A nanobody against an archaeal SIS domain-containing protein

The surface this nanobody covers is a patch of helices and adjoining loops on an SIS domain-containing protein from Archaea. It mixes aromatic and charged side chains with small alanines and glycines. Every structure and outcome in this ranked series of variants is computed, and none has been confirmed by experiment.

The target sequence: MGKALVATLGAGRGTWGHVARLIATEEWDSILLVSNEWAKEKFAPAKGVEWILLNNRAGFDIIKDTIKEKLPKGEIAISMASGAGKEHMALIAALNETKRTYTIVTLTKNGIKYY

The starting nanobody: EVQLVESGGGVVQPGGSLRLSCAASGFIFSDLFLYWYRQAAGIERELIASIWDDGFKVYVDSVKGRFTISRDNSENTMYLQMNSLRAEDTGLYYCAAIPVKGDDRNMYWGQGTLVTVSS

Modelled complex:
Amino acid sequence: MGKALVATLGAGRGTWGHVARLIATEEWDSILLVSNEWAKEKFAPAKGVEWILLNNRAGFDIIKDTIKEKLPKGEIAISMASGAGKEHMALIAALNETKRTYTIVTLTKNGIKYY
Amino acid sequence: EVQLVESGGGVVQPGGSLRLSCAASGFIFSDLFLYWYRQAAGIERELIASIWDDGFKVYVDSVKGRFTISRDNSENTMYLQMNSLRAEDTGLYYCAAIPVKGDDRNMYWGQGTLVTVSS
């Protein structure tokens, strides 16, 4: 298993370009986007993206448990450059509860960085 | 009133080139995600290239290396330079836009410009 990207993608479009660049710049074995139906219809990423589609009424535990069910195998890099605090906290909680290690990935002026 | 208008389509021989333009009005152009789609007869419209508000470009594999998307924010215009055209590139080419900021979540479409690649 190679490296997987797990990223939140919210309705605030100012960060969509950042997420699109992360998808395009690295060779990901799989890409999971925690997002919503509206964003899926408008965000035009590279092929191979798997989606978690949340509605605006989803409670924290539902979001967290849905993420837990869909976490890819192998090494995980996460991005929370897009999205809101609720799904950010849910992603972290899902990773913690499954005891998955992860790195944080971001795109900087000097290229992609991992933390 | 917001509007996107494509131009530059036409008939060209295989191996030829065309440059499409998409002029935008009624938008803050620098705040747009911009797209080119194409639609061959009987097929659903497909994304072929996008250019983000900061100039980042994404292409589908079938046009990568042959097509170049660009934007000129001072002229409120997006372009698609199409080189090495082939018969399978024939179709109706649409520009589309999504505002980056504000409450407007609609995707806006032009009416399309026809590109025909034939001998």
């Amino acid at each position: 298993m190679g490296k997987a990207l797990v990223a939140t993608l919210g309705a605030g479009r100012g960060t969509w370009g950042h997420v699109a660049r992360l998808i395009a710049t690295e060779e990901w074995d799989s890409i999971l986007l925690v997002s919503n139906e509206w964003a899926k219809e408008k965000f035009a990423p590279a092929k191979g993206v798997e989606w978690i589609l949340l509605n605006n009424r989803a409670g924290f535990d539902i979001i967290k448990d849905t993420i837990k069910e869909k976490l890819p195998k192998g090494e995980i890099a996460i991005s929370m450059a897009s999205g809101a605090g609720k799904e950010h906290m849910a992603l972290i909680a899902a990773l913690n509860e499954t005891k998955r290690t992860y790195t944080i990935v971001t795109l900087t002026k000097n290229g992609i960085k991992y933390y | 009133e917001v509007q996107l208008v494509e131009s530059g389509g036409g008939v060209v021989q295989p191996g030829g080139s065309l440059r499409l333009s998409c002029a935008a009005s009624g938008f803050i152009f620098s705040d747009l995600f911009l797209y080119w789609y194409r639609q061959a007869a009987g097929i659903e419209r497909e994304l072929i290239a996008s250019i983000w508000d900061d100039g980042f470009k994404v292409y589908v594999d079938s046009v990568k290396g042959r097509f170049t998307i660009s934007r000129d924010n001072s002229e409120n215009t997006m372009y698609l330079q199409m080189n090495s055209l082939r018969a399978e590139d024939t179709g109706l080419y649409y520009c589309a836009a999504i505002p980056v900021k504000g409450d407007d979540r609609n995707m806006y479409w032009g009416q399309g410009t026809l590109v025909t690649v034939s001998s």

Residues are numbered sequentially along each chain, not by an antibody scheme. Each round makes substitutions in the parent sequence, the best binder so far, and is judged against it.

Round 1 makes D104→Y/R105→V in CDR3, which is predicted to harm binding to the target. Neither the starting nanobody nor this variant can be placed reliably on the target, so contacts cannot explain the loss.

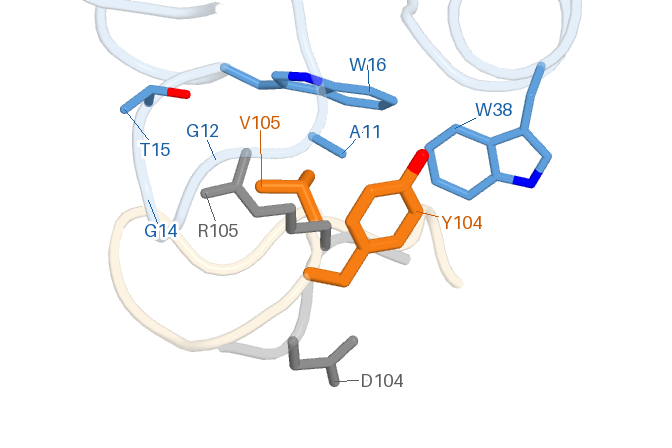
D104→Y/R105→V near target A11, G14, W16 and W38, with the old binder laid onto the new pose, old side chains gray, new ones orange and target residues blue. Dashes in these pictures mark polar contacts in a single prediction; some don't hold up in repeat predictions, and the text doesn't count them.

Round 2 alters the binder by F56→H/D104→G, in CDR2 and CDR3. Its modelled grip loosens. One ring becomes more polar and an acidic side chain disappears, but with the binding mode still uncertain, the cause is unclear.

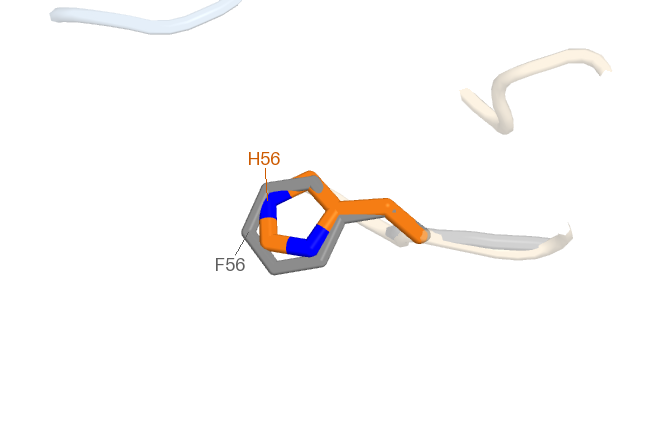
F56→H, with the old binder laid onto the new pose and no target residue near enough to draw.

As for Y35→W/G102→D in round 3, the nanobody is expected to bind worse. The pair enlarges a CDR1 ring and replaces a flexible CDR3 glycine with an acid, again without a trustworthy complex to interpret.

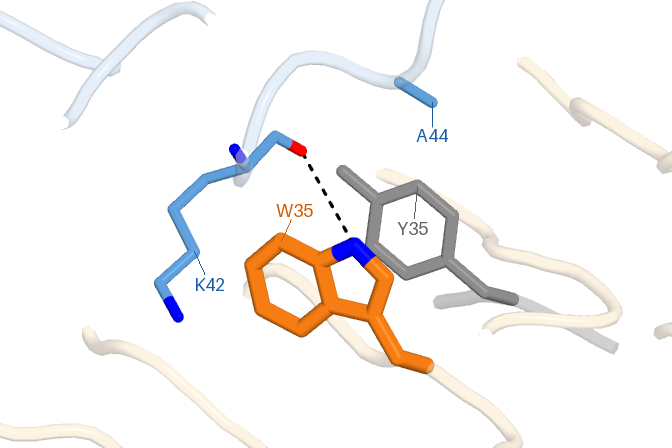
Y35→W beside target K42 and A44.

In round 4, I98→L in CDR3 is beneficial for predicted binding. Where the isoleucine version has no dependable placement, the leucine version settles with L98 against target R13, W16 and K42. The side chains are isomers, so shape is the likely reason: leucine branches farther from the backbone and may fit better against the tryptophan ring and the hydrocarbon stems of arginine and lysine. This variant becomes the parent sequence.

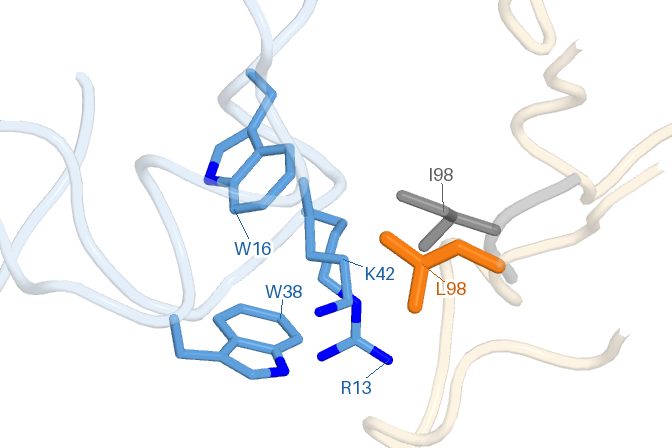
I98→L among target R13, W16, W38 and K42.

Round 5 changes CDR3 by L98→E/P99→T. The computed grip loosens greatly. In the parent sequence, L98 rests on target R13, W16 and K42, while P99 makes a backbone hydrogen bond to R13. The variant has no clear binding mode, although glutamate might seem a good match for those basic neighbours.

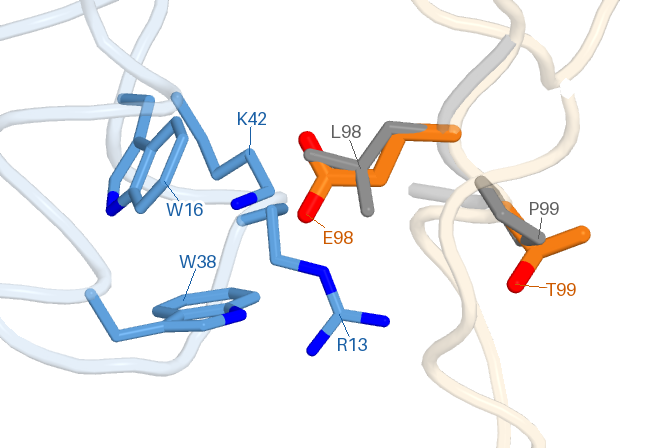
L98→E/P99→T near target R13, W16, W38 and K42, with the variant laid onto the earlier design's pose.

With V100→Y in round 6, the nanobody is predicted to bind far worse. This CDR3 valine lies against target R13, and with tyrosine the complex becomes uncertain. The ring may be too bulky for this part of the loop.

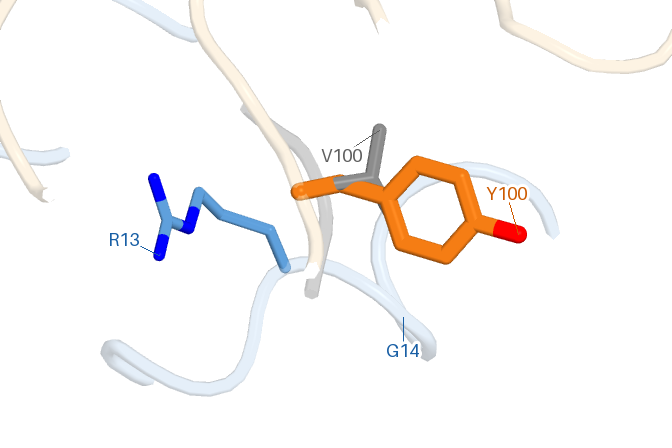
V100→Y beside target R13 and G14.

In round 7, L98→T is very harmful to modelled binding. Leucine's contacts with target R13, W16 and K42 give way to an unreliable placement. Threonine, like isoleucine, branches next to the backbone, and glutamate is charged, so the position appears to need both leucine's shape and its nonpolar character.

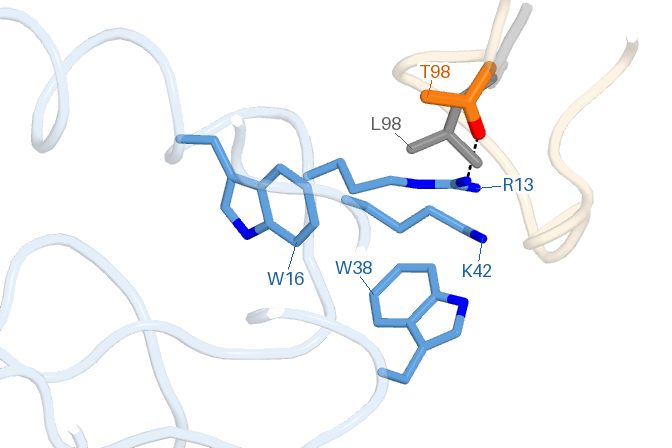
L98→T among target R13, W16, W38 and K42.

Round 8 alters the binder by D104→A/R105→Y. Its predicted hold weakens sharply. In the parent sequence, D104 has a backbone hydrogen bond to target R13, while R105 lies on target W38 and makes a backbone hydrogen bond to it. The variant cannot be positioned with confidence, and either substitution could be responsible.

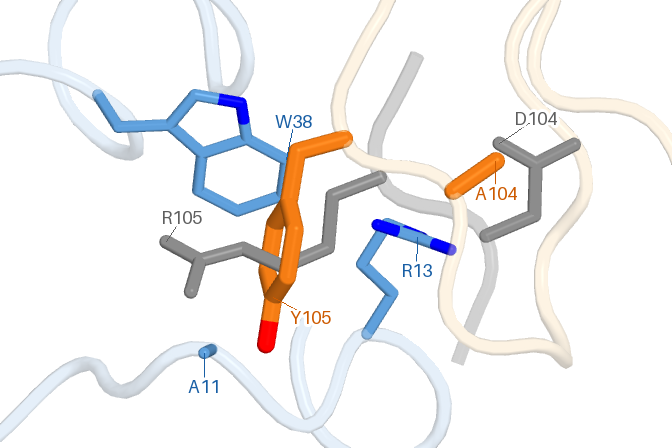
D104→A/R105→Y near target A11, R13 and W38.

As for R105→T alone in round 9, the nanobody is expected to bind worse. Binder R105 sits close to the like charge of target R13, yet removing that charge leaves no settled complex. A long side chain lying across target W38 may be worth more than the repulsion costs.

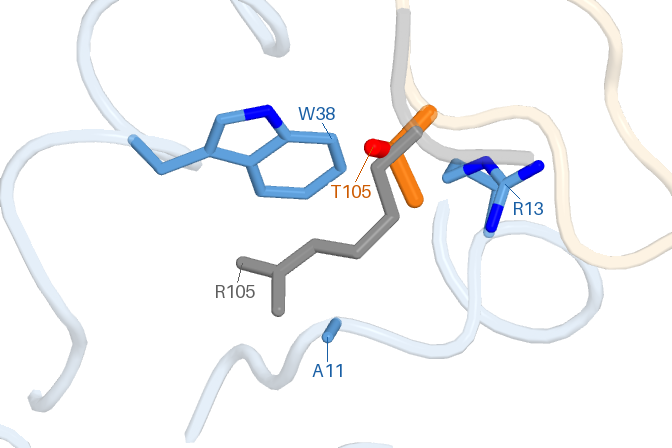
R105→T near target A11, R13 and W38.

Round 10 makes Y35→W by itself, which does great harm to predicted binding. Binder Y35 leans on target K42 and hydrogen-bonds to its backbone, whereas the tryptophan variant has no reliable placement. The larger ring lacks a hydroxyl and probably cannot reproduce that geometry.

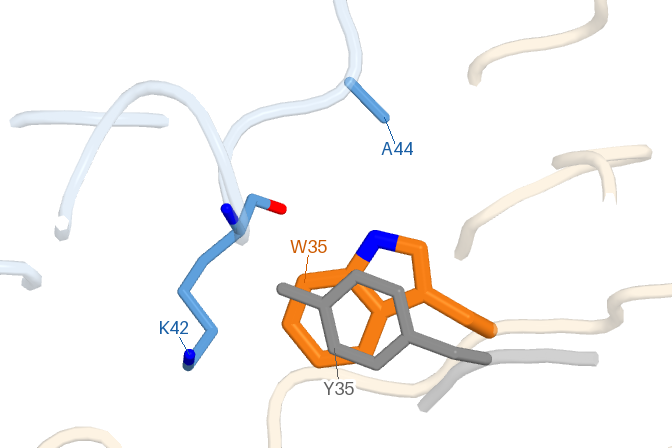
Y35→W beside target K42 and A44.

Round 11 changes CDR2 and CDR3 by D54→G/R105→K. The modelled grip tightens. Binder D54 gives up a salt bridge and a backbone hydrogen bond with target R21, and glycine makes no lasting contact. K105 stays on target W38, without arginine's backbone hydrogen bond or its close approach to target R13.

Elsewhere, binder G102 gains a backbone hydrogen bond to target R13 and binder V58 meets target A24. Binder Y35 and L98 lose their packing against target K42, as does binder F56 against target A20. Eased repulsion or a more flexible CDR2 could outweigh these losses, but the effects cannot be separated. Both substitutions enter the parent sequence.

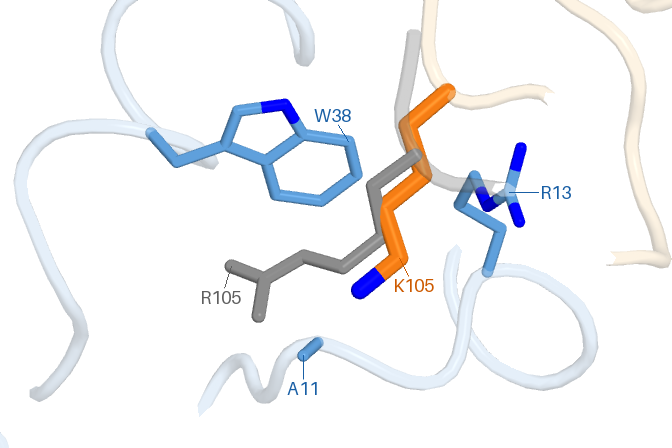
R105→K near target A11, R13 and W38.

With W52→Y/K105→R in round 12, the nanobody is predicted to bind better. In CDR2, Y52 covers target W16, G17, A20 and F43 just as tryptophan does, and adds a hydrogen bond to the backbone of target A44. The restored arginine, like lysine, rests on target W38. Binder Y35 and F56 regain their packing on target K42 and A20, respectively, and binder V58 shifts from target A24 to A44. Meanwhile, binder F33 leaves target R13 and binder L47 leaves target A44. The new hydrogen bond is a plausible contributor, though it is not tested alone. Both substitutions are carried forward.

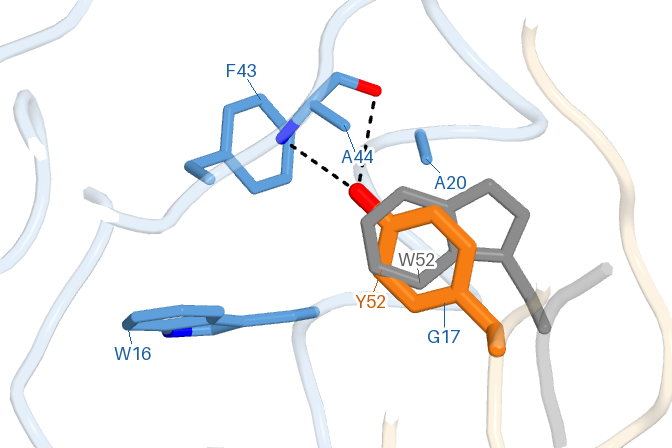
W52→Y among target W16, G17, A20, F43 and A44.

In round 13, R105→P/N106→D is very harmful to computed binding. Binder R105 contacts target W38 in the parent sequence, N106 has no consistent partner, and the variant has no convincing placement. Proline may distort CDR3, although the new acid could also matter.

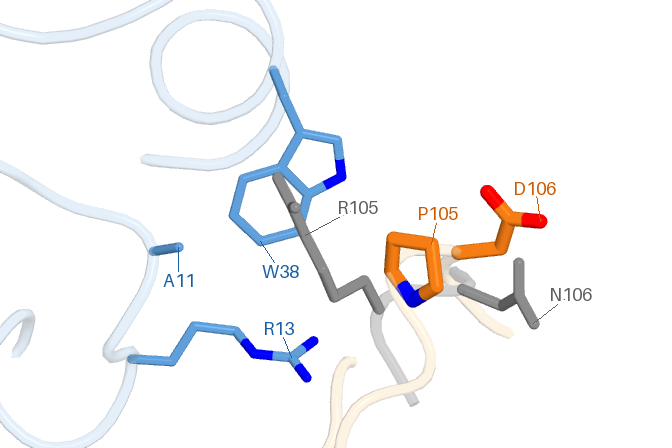
R105→P/N106→D near target A11, R13 and W38.

Round 14 alters CDR1 and CDR2 by F33→I/Y52→W. The predicted grip loosens. Binder F33 sits against target W16, which isoleucine only grazes, and W52 keeps tyrosine's packing partners but loses the hydrogen bond to target A44. Binder Y35 and L47 take over from V58 against that alanine, while Y35 stops packing on target K42 and binder F56 leaves target A20. Either substitution could account for the decline.

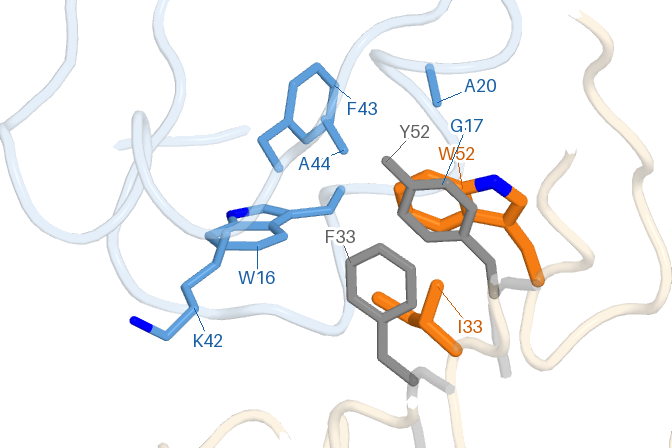
F33→I/Y52→W among target W16, G17, A20, K42, F43 and A44.

As for Y35→F in round 15, the nanobody is expected to bind far worse. Removing only the hydroxyl eliminates the hydrogen bond to the backbone of target K42, and the ring now rests on target A44 instead. Binder Y52, F56 and V58 lose target F43, A20 and A44, respectively, while binder F33 reaches target R13 and binder L47 reaches target A44. Together with round 10, this suggests that the hydroxyl helps hold the wider interface in position.

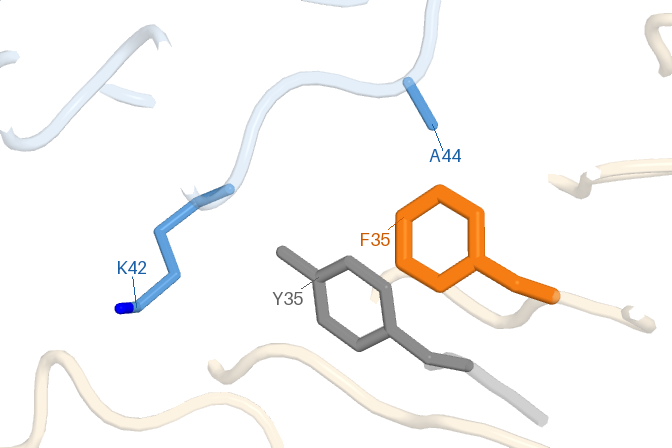
Y35→F beside target K42 and A44.

In round 16, Y52→Q/R105→M does great harm to modelled binding. The parent sequence has Y52 spread over target W16, G17, A20 and F43, with R105 on target W38, but the variant's placement is uncertain. Glutamine offers no broad ring and methionine no charge, and either absence may matter.

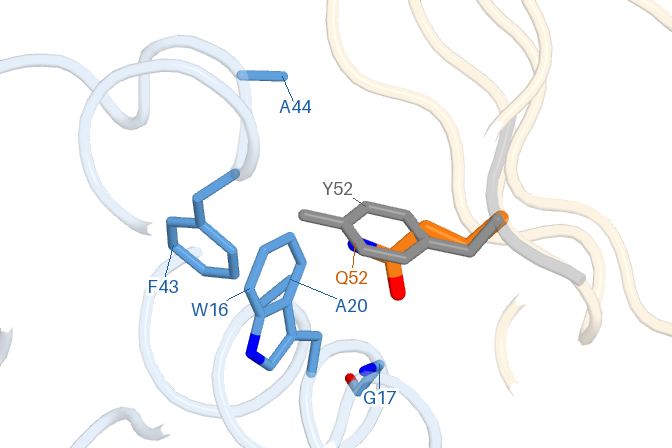
Y52→Q among target W16, G17, A20, F43 and A44.

Round 17 changes the binder by Y52→F/V58→L, both in CDR2. Its computed grip loosens greatly. F52 retains the ring's packing but cannot hydrogen-bond to the backbone of target A44. L58 lies on target A20 and P45, whereas valine touches A44 and A46. New contacts from binder F33 to target R13, and from binder L47 to target A44 and P45, do not compensate. The result fits a role for the Y52 hydroxyl, although the larger leucine may share the blame.

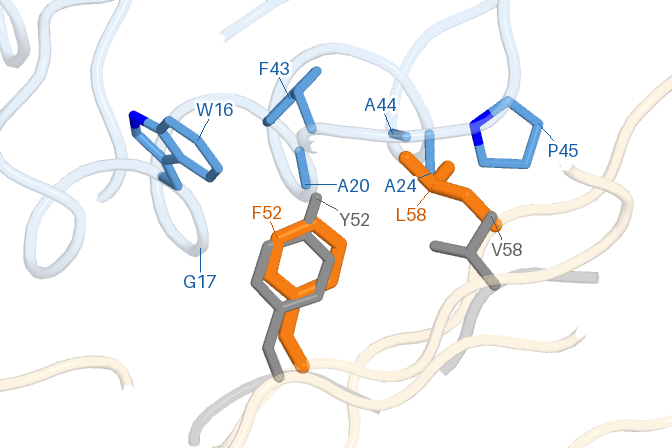
Y52→F/V58→L among target W16, G17, A20, A24, F43, A44 and P45.

The best design overall comes from round 12 and differs from the start by W52→Y/D54→G/I98→L. It is predicted to bind far better than the starting nanobody, with moderate confidence in the modelled interface.

Its sequence: EVQLVESGGGVVQPGGSLRLSCAASGFIFSDLFLYWYRQAAGIERELIASIYDGGFKVYVDSVKGRFTISRDNSENTMYLQMNSLRAEDTGLYYCAALPVKGDDRNMYWGQGTLVTVSS

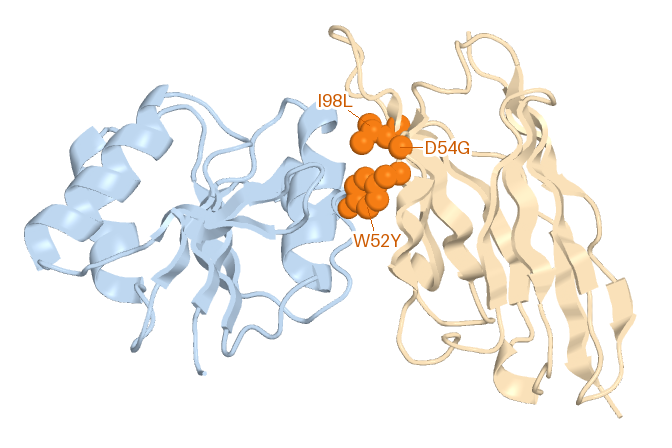
The whole final complex, with the target pale blue, the binder pale orange and the side chains that differ from the start as orange spheres.

Against this target, the predictions favor a CDR3 with leucine at 98, resting on target R13, W16 and K42, and a compact valine at 100 against R13. Binder P99, G102 and D104 hold that same arginine through backbone hydrogen bonds. A long, basic side chain at binder position 105, arginine or lysine, appears to suit target W38, while binder M107 lies on target K42.

In the other binder loops, the predictions favor tyrosines at 35 and 52, which combine ring packing with hydrogen bonds to the target backbone at K42 and A44. The evidence is cleanest at 35. Binder F33 covers target W16, binder F56 spans target A20, R21 and A24, and binder V58 meets target A44 and A46, though none of these is varied alone. A salt bridge from binder position 54 appears dispensable. The substitutions to avoid, by these predictions, are polar or beta-branched residues at 98, a bulky ring at 100, a short neutral side chain at 105, and anything that removes the tyrosine hydroxyl at 35 or, probably, at 52.